Engineer: The target is a dynein light chain from Eimeriidae, possibly just one domain of it: MFPDEVQRDEHQALQYTLYKDAKVMIPPDMPDYMLDYAIAKAKDLLEGSTGLDNQAVATALKRDMDEQWQPCWHVTVGQNFASYVVHQKRRFVYFSINKTSFLVYKAQ
The starting design is a 64-residue minibinder: MIEVEQLDDRRYRVEANGEVYELERPEGYRAEREEFPDGSLLLLIYREVDGEFRIAAIASFSPQ

Predicted structure:
């Protein structure tokens, strides 16, 4: 059930763009080169180490983003999560690879 | 099996895979719910900053 006060005009069958096998389900607030990097690294982390849990993947991606573009990045990885955020402009993205969702943003 | 219930005008309860999540939209924020063809659910809470809406909370749920 959708609240009547929520404006939802989602007529597209697909609300995402497939980009390098990632589903980008809401418009990214992030430069393309940075988004490309984050997705590529997420794919490498998911494929390169059998048995890494979601926390380990999040830690690795966060450290890499901090190294590339300065602290403080926050990364959440999983199938189900809820998170309150405060993010810088142009430093927020949410994407999925298979059934794993990634929330990546830089705090202020 | 993702079930979402609006508890009142500002609170949402989501049950996904036996886990329970609760999210609150503070007064003055906007909330949007988006359901996708694969059964995924996205709950977004936005706050207005200088005439623009920015995401202030996100809850993401995948079936199975």
């Amino acid at each position: 059930m959708f609240p009547d006060e929520v404006q939802r005009d989602e007529h597209q069958a697909l609300q995402y763009t497939l980009y390098k096998d990632a589903k980008v389900m809401i418009p990214p607030d992030m430069p393309d080169y940075m988004l490309d990097y984050a997705i590529a690294k997420a794919k490498d982390l998911l494929e390169g180490s059998t048995g890494l849990d979601n926390q380990a993947v999040a830690t690795a991606l966060k450290r890499d983003m901090d190294e590339q573009w300065q602290p403080c990045w926050h990364v959440t990885v999983g199938q189900n999560f809820a998170s309150y955020v405060v993010h810088q402009k142009r430093r927020f993205v949410y994407f999925s690879i298979n059934k794993t969702s990634f929330l990546v943003y830089k705090a202020q | 099996m993702i079930e979402v219930e609006q508890l009142d005008d500002r609170r949402y309860r989501v049950e996904a895979n036996g886990e329970v999540y609760e999210l609150e939209r503070p007064e003055g924020y906007r909330a949007e719910r988006e359901e996708f063809p694969d059964g995924s659910l996205l709950l977004l809470i936005y706050r207005e900053v200088d005439g623009e809406f920015r995401i202030a909370a996100i809850a993401s749920f995948s079936p199975q």
Where do they meet?

Analyst: The binder's last strand pairs with a target strand through backbone hydrogen bonds to F81, S83 and V85. Binder side chains rest against nearby target residues, including Y84, F92, Y94 and L103. All structures and changes in binding here come from a prediction model, without laboratory measurement.

Engineer: The first trial changes the binder's A to R at position 31 and R to K at position 54. What happens?

Analyst: A31 has no lasting target contact, while R54 lies against the target's H87 and K89 and hydrogen-bonds to the H87 backbone. By the model, the variant is less likely to bind. R31 finds no partner, K54 only grazes H87, and the binder shifts, losing its D38 salt bridge to the target's K23. Those losses may outweigh the contacts gained elsewhere.

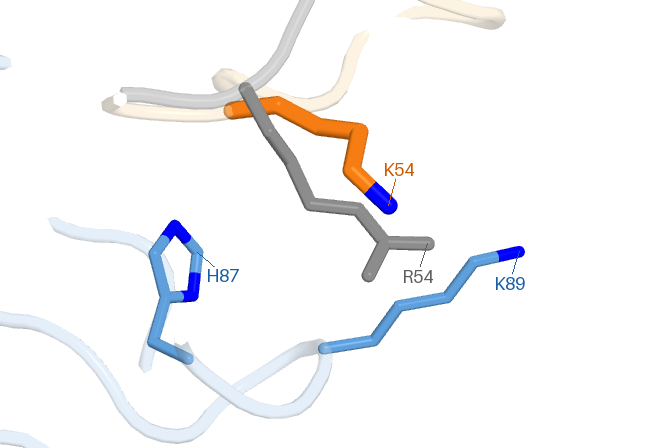
R to K at position 54 near the target's H87 and K89, with the old side chain gray, the new one orange and target residues blue. These views use one predicted model apiece and draw its polar contacts as dashes; the text counts only contacts that most of the models share.

Engineer: What about L to F at position 23 with D to R at position 38?

Analyst: L23 rests on the target's Y84, and D38 pairs with its K23. This design is far less likely to bind, and the model cannot place it reliably. The ring may crowd Y84, or arginine may repel K23.

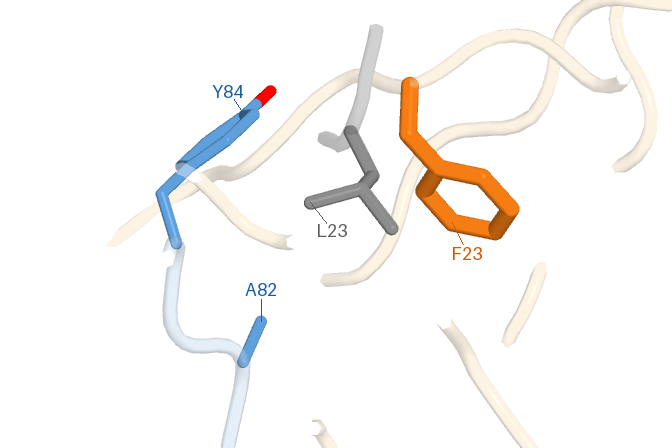
L to F at position 23, overlaid on the earlier pose beside the target's A82 and Y84.

Engineer: And E to D at position 52 with S to L at position 60?

Analyst: E52 brushes the target's K89. S60 sits against the target's F81 and Y94, hydrogen-bonding to Y94 and S101. The model rates binding less likely, with no dependable pose. Leucine may be too bulky for serine's niche.

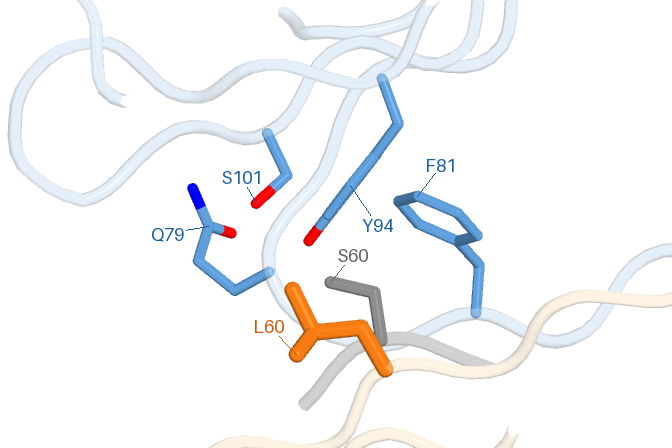
S to L at position 60 among the target's Q79, F81, Y94 and S101.

Engineer: Suppose we change E to Q at position 32 and I to M at position 55?

Analyst: E32 has no regular partner, and I55 leans on the target's F92. Predicted binding becomes far less likely, and the placement is uncertain. Methionine lacks the beta branching that suits a strand, which might matter.

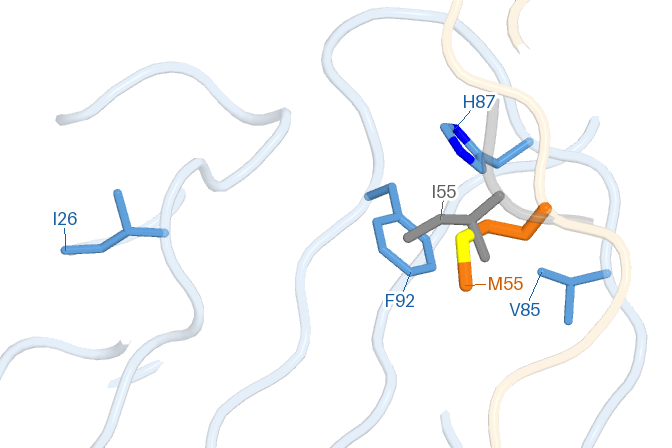
I to M at position 55 near the target's V85, H87 and F92.

Engineer: How about R to L at position 33, D to M at position 38, A to G at position 59 and S to E at position 60?

Analyst: The old residues meet the target's F2, K23, A82 and the F81–Y94 niche, respectively. The variant is less likely to bind, by the model, and has no trustworthy pose. Burying glutamate between aromatic rings could be costly, but no change is isolated.

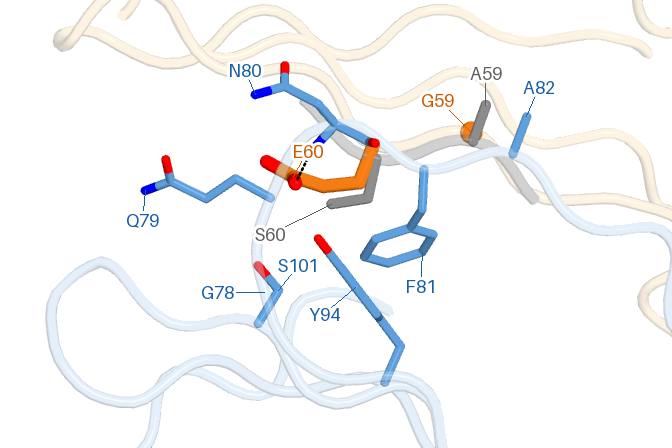
S to E at position 60 and A to G at position 59, near the target's F81, A82 and Y94.

Engineer: What comes of R to M at position 33 and S to T at position 62?

Analyst: R33 touches the target's F2, and S62 bonds through its backbone to Q79 and N80. Binding is about as likely as before, by the model, so the current lead stays. M33 lets go of F2, while T62 adds a hydrogen bond to the Q79 backbone. These may offset each other, or both matter little.

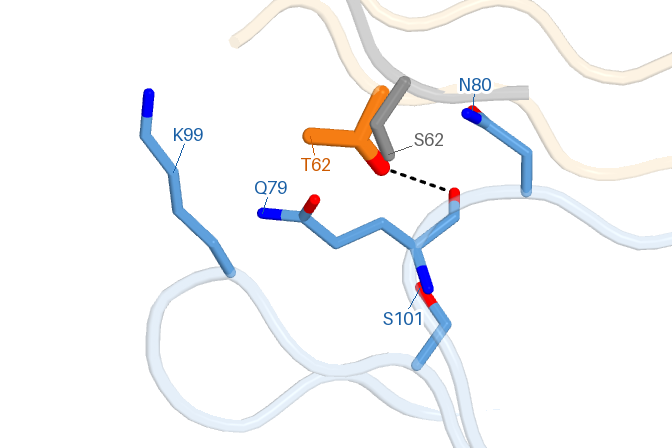
S to T at position 62 beside the target's Q79, N80 and K99.

Engineer: Now take R to A at position 33, E to Q at position 34, D to P at position 38 and I to A at position 58.

Analyst: R33 and D38 meet the target's F2 and K23, E34 is free, and I58 nestles against the target's Y94 and L103. The model finds this less likely to bind and settles on no pose. Alanine may leave a hydrophobic gap at 58.

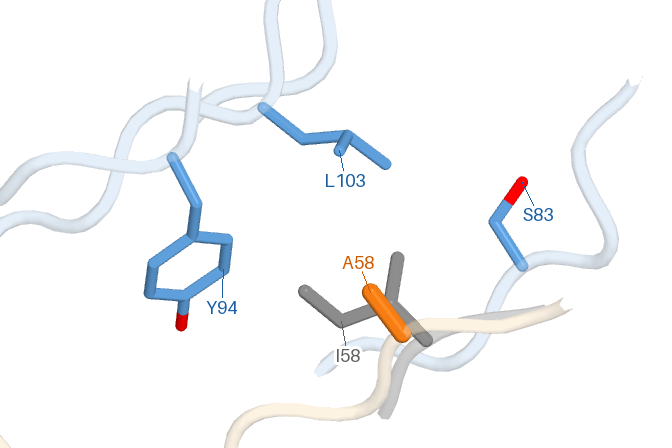
I to A at position 58 near the target's S83, Y94 and L103.

Engineer: And L to Y at position 23 with I to V at position 55?

Analyst: The old side chains touch the target's Y84 and F92, respectively. This pair is far less likely to bind, by the model, with no reliable placement. Both variants with a ring at 23 fare badly, suggesting limited room, though neither tests it alone.

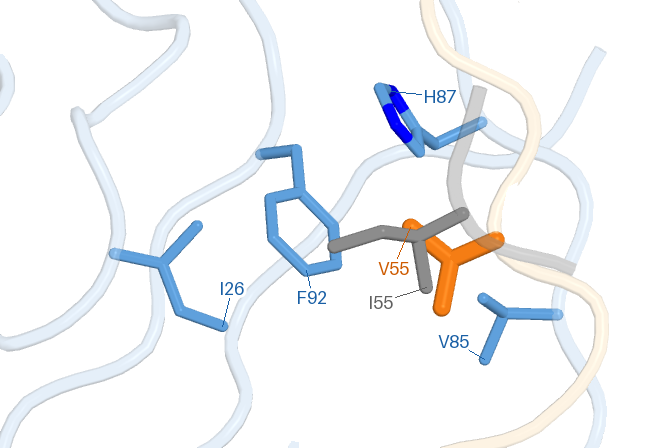
I to V at position 55 near the target's I26, V85 and F92.

Engineer: What of E to Y at position 32, I to E at position 55, A to V at position 56 and I to T at position 58?

Analyst: E32 is free, A56 pairs with the target's V85 backbone, and the isoleucines cover its F92, Y94 and L103. Binding is predicted to be far less likely, and the pose is unresolved. Polar replacements probably suit that hydrophobic surface poorly.

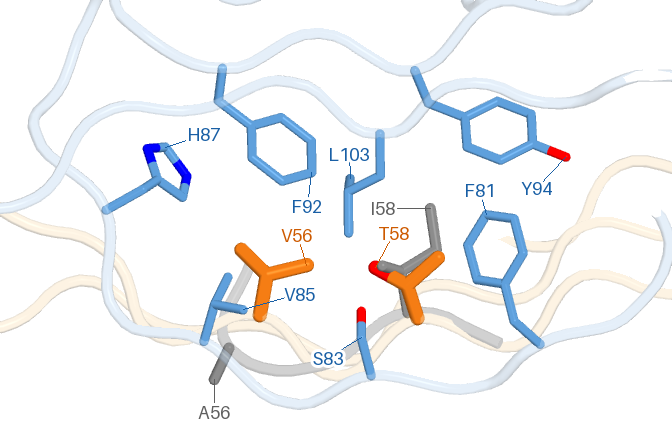
I to T at position 58 and A to V at position 56, near the target's V85, Y94 and L103.

Engineer: Next come E to A at position 34, E to R at position 35, F to L at position 53 and I to V at position 55.

Analyst: Of these, only I55 steadily touches the target, at F92. The design is more likely to bind, by the model, and becomes the current lead with all these changes. In a shifted pose, A34 meets the target's L14, R35 bonds through its backbone to Q12, and L53 reaches D29. V55 keeps F92 and adds a backbone bond to H87. The broader interface may explain the gain, and valine at 55 is evidently tolerable in this setting.

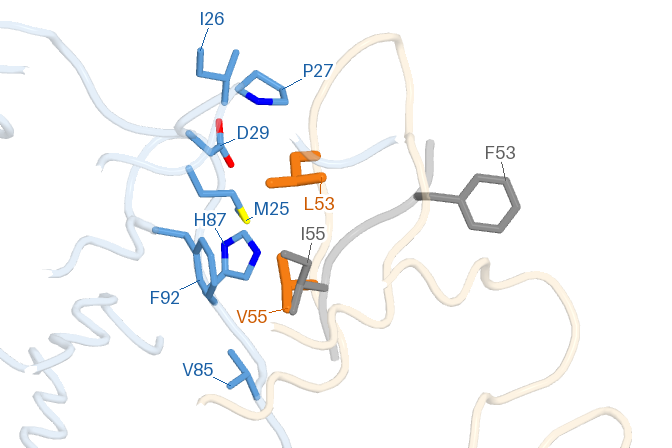
I to V at position 55 and F to L at position 53, near the target's D29, H87 and F92.

Engineer: From there, what about Y to F at position 21 and S to Y at position 60?

Analyst: Y21 now rests on the target's A82, and S60 still bonds to its Y94 and S101. The model makes this less likely to bind than the current lead. F21 keeps A82. Y60 reaches the target's M25 but loses serine's side-chain bonds, and its bulk may fit awkwardly.

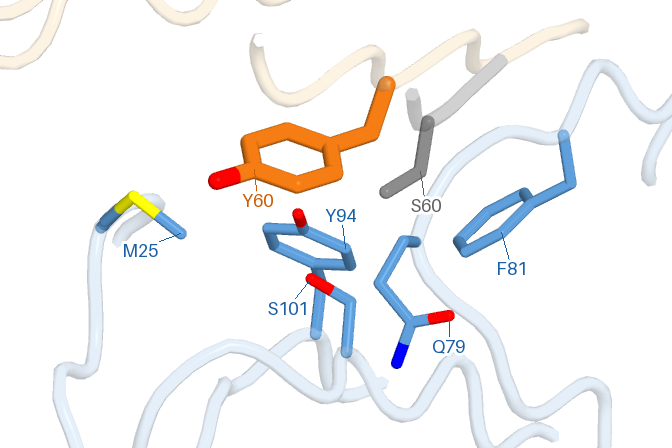
S to Y at position 60 among the target's M25, F81, Y94 and S101.

Engineer: And L to N at position 42 with S to D at position 60?

Analyst: L42 covers the target's L14, M25 and Y94, and S60 occupies its usual niche. Binding becomes far less likely, by the model. Both new residues hydrogen-bond to Y94, but N42 loses M25, the pose moves, and the binder's S62 loses its backbone pairing with Q79. The bonds probably cannot repay lost hydrophobic cover and a partly buried charge.

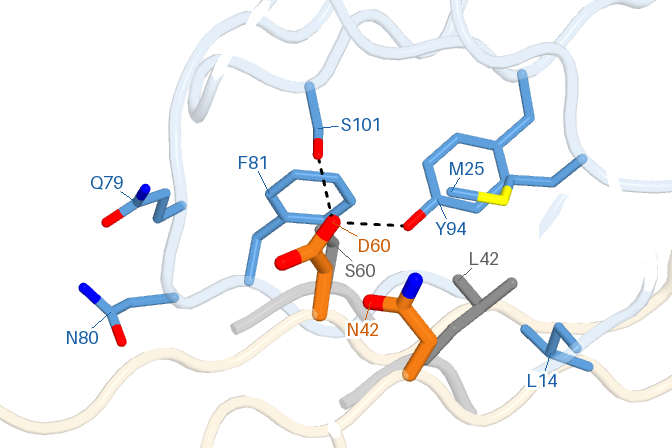
S to D at position 60 and L to N at position 42, near the target's M25, F81 and Y94.

Engineer: What happens with F to L at position 36 and S to V at position 60?

Analyst: F36 lies on the target's Y16, and S60 bonds to Y94 and S101. The predicted likelihood of binding hardly moves, and the current lead stays. L36 makes only glancing contacts. V60 keeps the F81 and Y94 packing without serine's side-chain bonds, so small size may count for more than the hydroxyl.

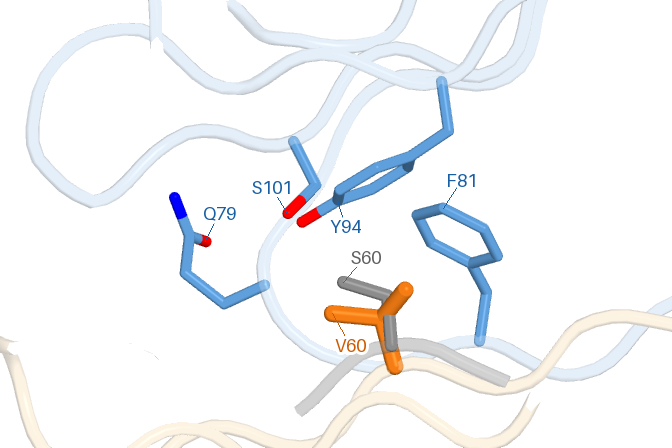
S to V at position 60 beside the target's F81, Y94 and S101.

Engineer: Consider L to D at position 23, Y to L at position 46, V to L at position 55 and I to L at position 58.

Analyst: L23 touches the target's A82 and Y84, Y46 has no steady partner, V55 meets F92, and I58 meets Y94 and L103. The result is far less likely to bind, by the model, and lacks a credible pose. The charge at 23 or the loss of beta branching along the pairing strand could be responsible.

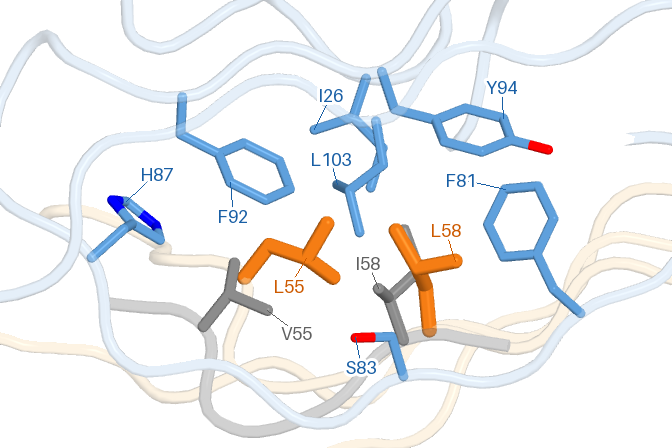
I to L at position 58 and V to L at position 55, near the target's F92, Y94 and L103.

Engineer: And S to Y at position 60 with S to K at position 62?

Analyst: S60 bonds to the target's Y94 and S101, and S62 holds Q79 and N80. By the model, binding is less likely. K62 preserves serine's contacts, while Y60 again trades hydrogen bonds for bulk, making it the likelier cause.

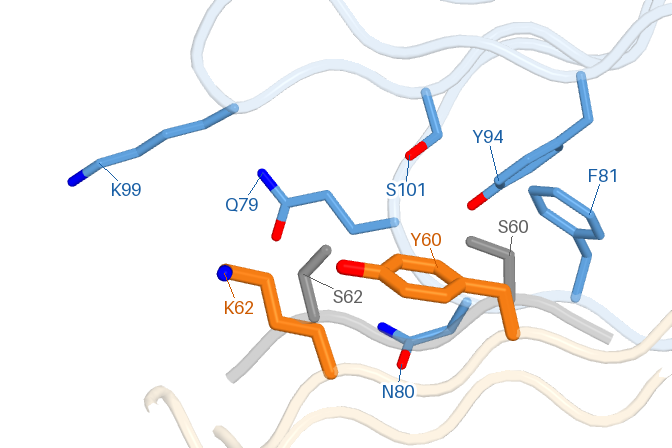
S to Y at position 60 and S to K at position 62, near the target's Q79, F81 and Y94.

Engineer: How do F to D at position 36 and E to T at position 52 fare?

Analyst: F36 touches the target's Y16, and E52 its K89. The variant is about equally likely to bind, by the model, and is not kept. D36 forms a salt bridge with the target's K23, while T52 loses K89, possibly an even trade.

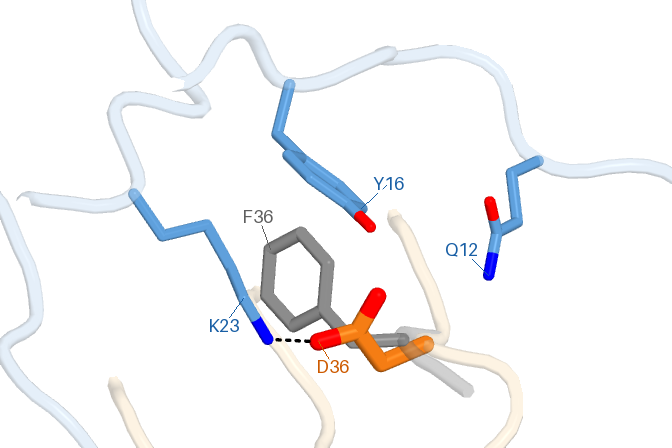
F to D at position 36 near the target's Q12, Y16 and K23.

Engineer: What about Y to F at position 21 with A to G at position 59?

Analyst: Both old residues rest on the target's A82. This design is far more likely to bind, by the model, and takes over as the current lead. F21 now spreads across the target's N80, F81 and A82, while G59 only skims the surface. Removing the methyl group may let the ring settle closer. Each change appeared earlier in a losing variant, so they may depend on each other, or the accompanying changes at 60 may have masked them.

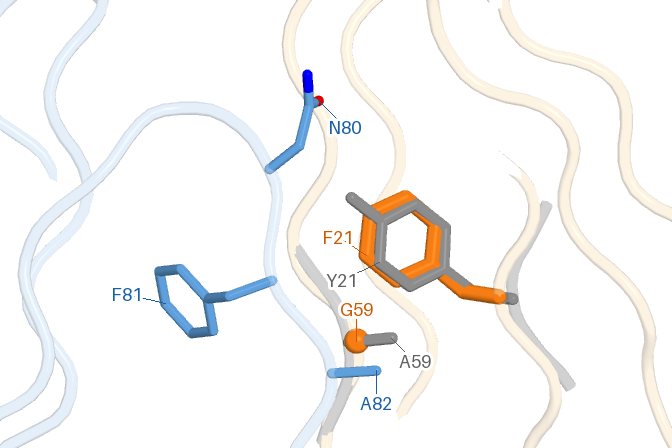
Y to F at position 21 and A to G at position 59, beside the target's N80, F81 and A82.

Engineer: Then L to R at position 53 and S to T at position 62?

Analyst: L53 grazes the target's P27, D29 and H87, and S62 holds Q79 and N80. The model judges binding more likely, so both changes enter the current lead. R53 stays peripheral, while T62 adds a bond to the Q79 backbone and touches the target's K99. That may help, though threonine brought no net gain in its earlier pairing, and arginine's charge could suit nearby D29.

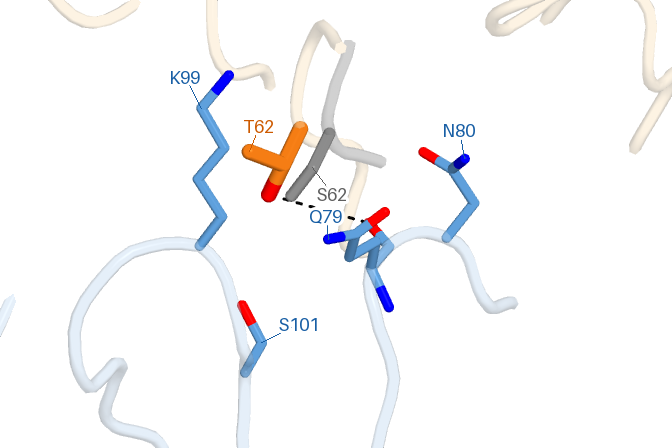
S to T at position 62 near the target's Q79, N80 and K99.

Engineer: And E to L at position 19 with F to N at position 21?

Analyst: E19 brushes the target's N80, and F21 covers N80, F81 and A82. Predicted binding is far less likely. L19 has no lasting contact and N21 retains only A82, so losing the ring's broad cover is the probable cause.

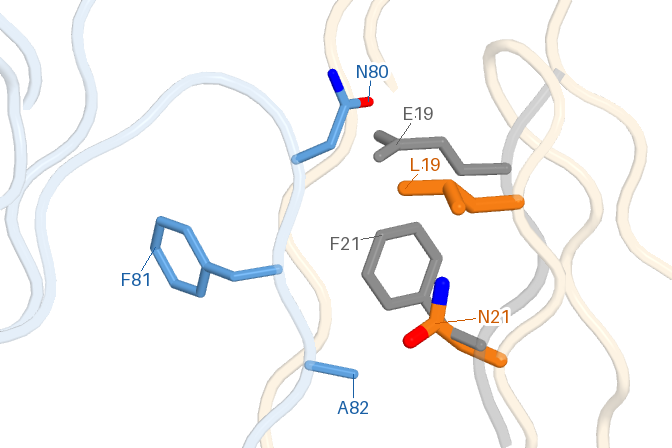
F to N at position 21 and E to L at position 19, near the target's N80, F81 and A82.

Engineer: Which design comes out best overall?

Analyst: The lead from trial 18, which carries F21, A34, R35, R53, V55, G59 and T62. It has a confidently modelled interface and is predicted to be far more likely to bind than the start.
Its sequence is: MIEVEQLDDRRYRVEANGEVFELERPEGYRAERARFPDGSLLLLIYREVDGERRVAAIGSFTPQ

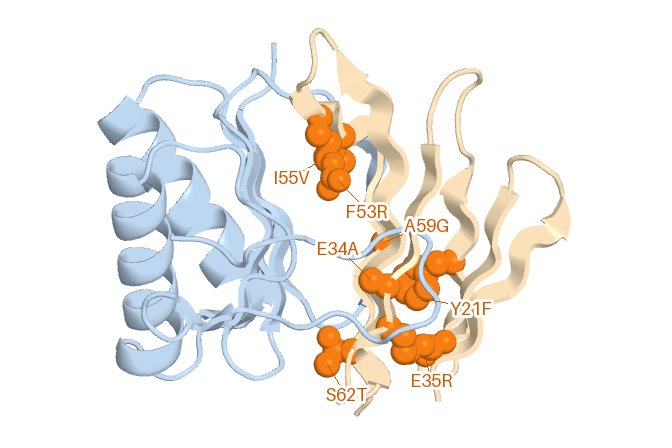
The final complex, with the target pale blue, the binder pale orange and side chains that differ from the start as orange spheres.

Engineer: So what does this target want from a binder?

Analyst: The predictions favor a strand whose positions 56, 58, 60 and 62 pair with the target's V85, S83, F81 and Q79 backbone. They favor beta-branched hydrophobic residues at 55 and 58 against the target's F92, Y94 and L103, with leucines at 23 and 42 against Y84 and Y94. Phenylalanine at 21 with glycine at 59 suits the surface around A82. Position 60 does best small and uncharged, as serine or valine, and threonine fits at 62, while 36 and 52 seem more forgiving.

They disfavor bulk or negative charge at 60, rings or charge at 23, and polar replacements at 21, 42, 55 or 58. Since every trial combines changes, each single-position preference remains an inference.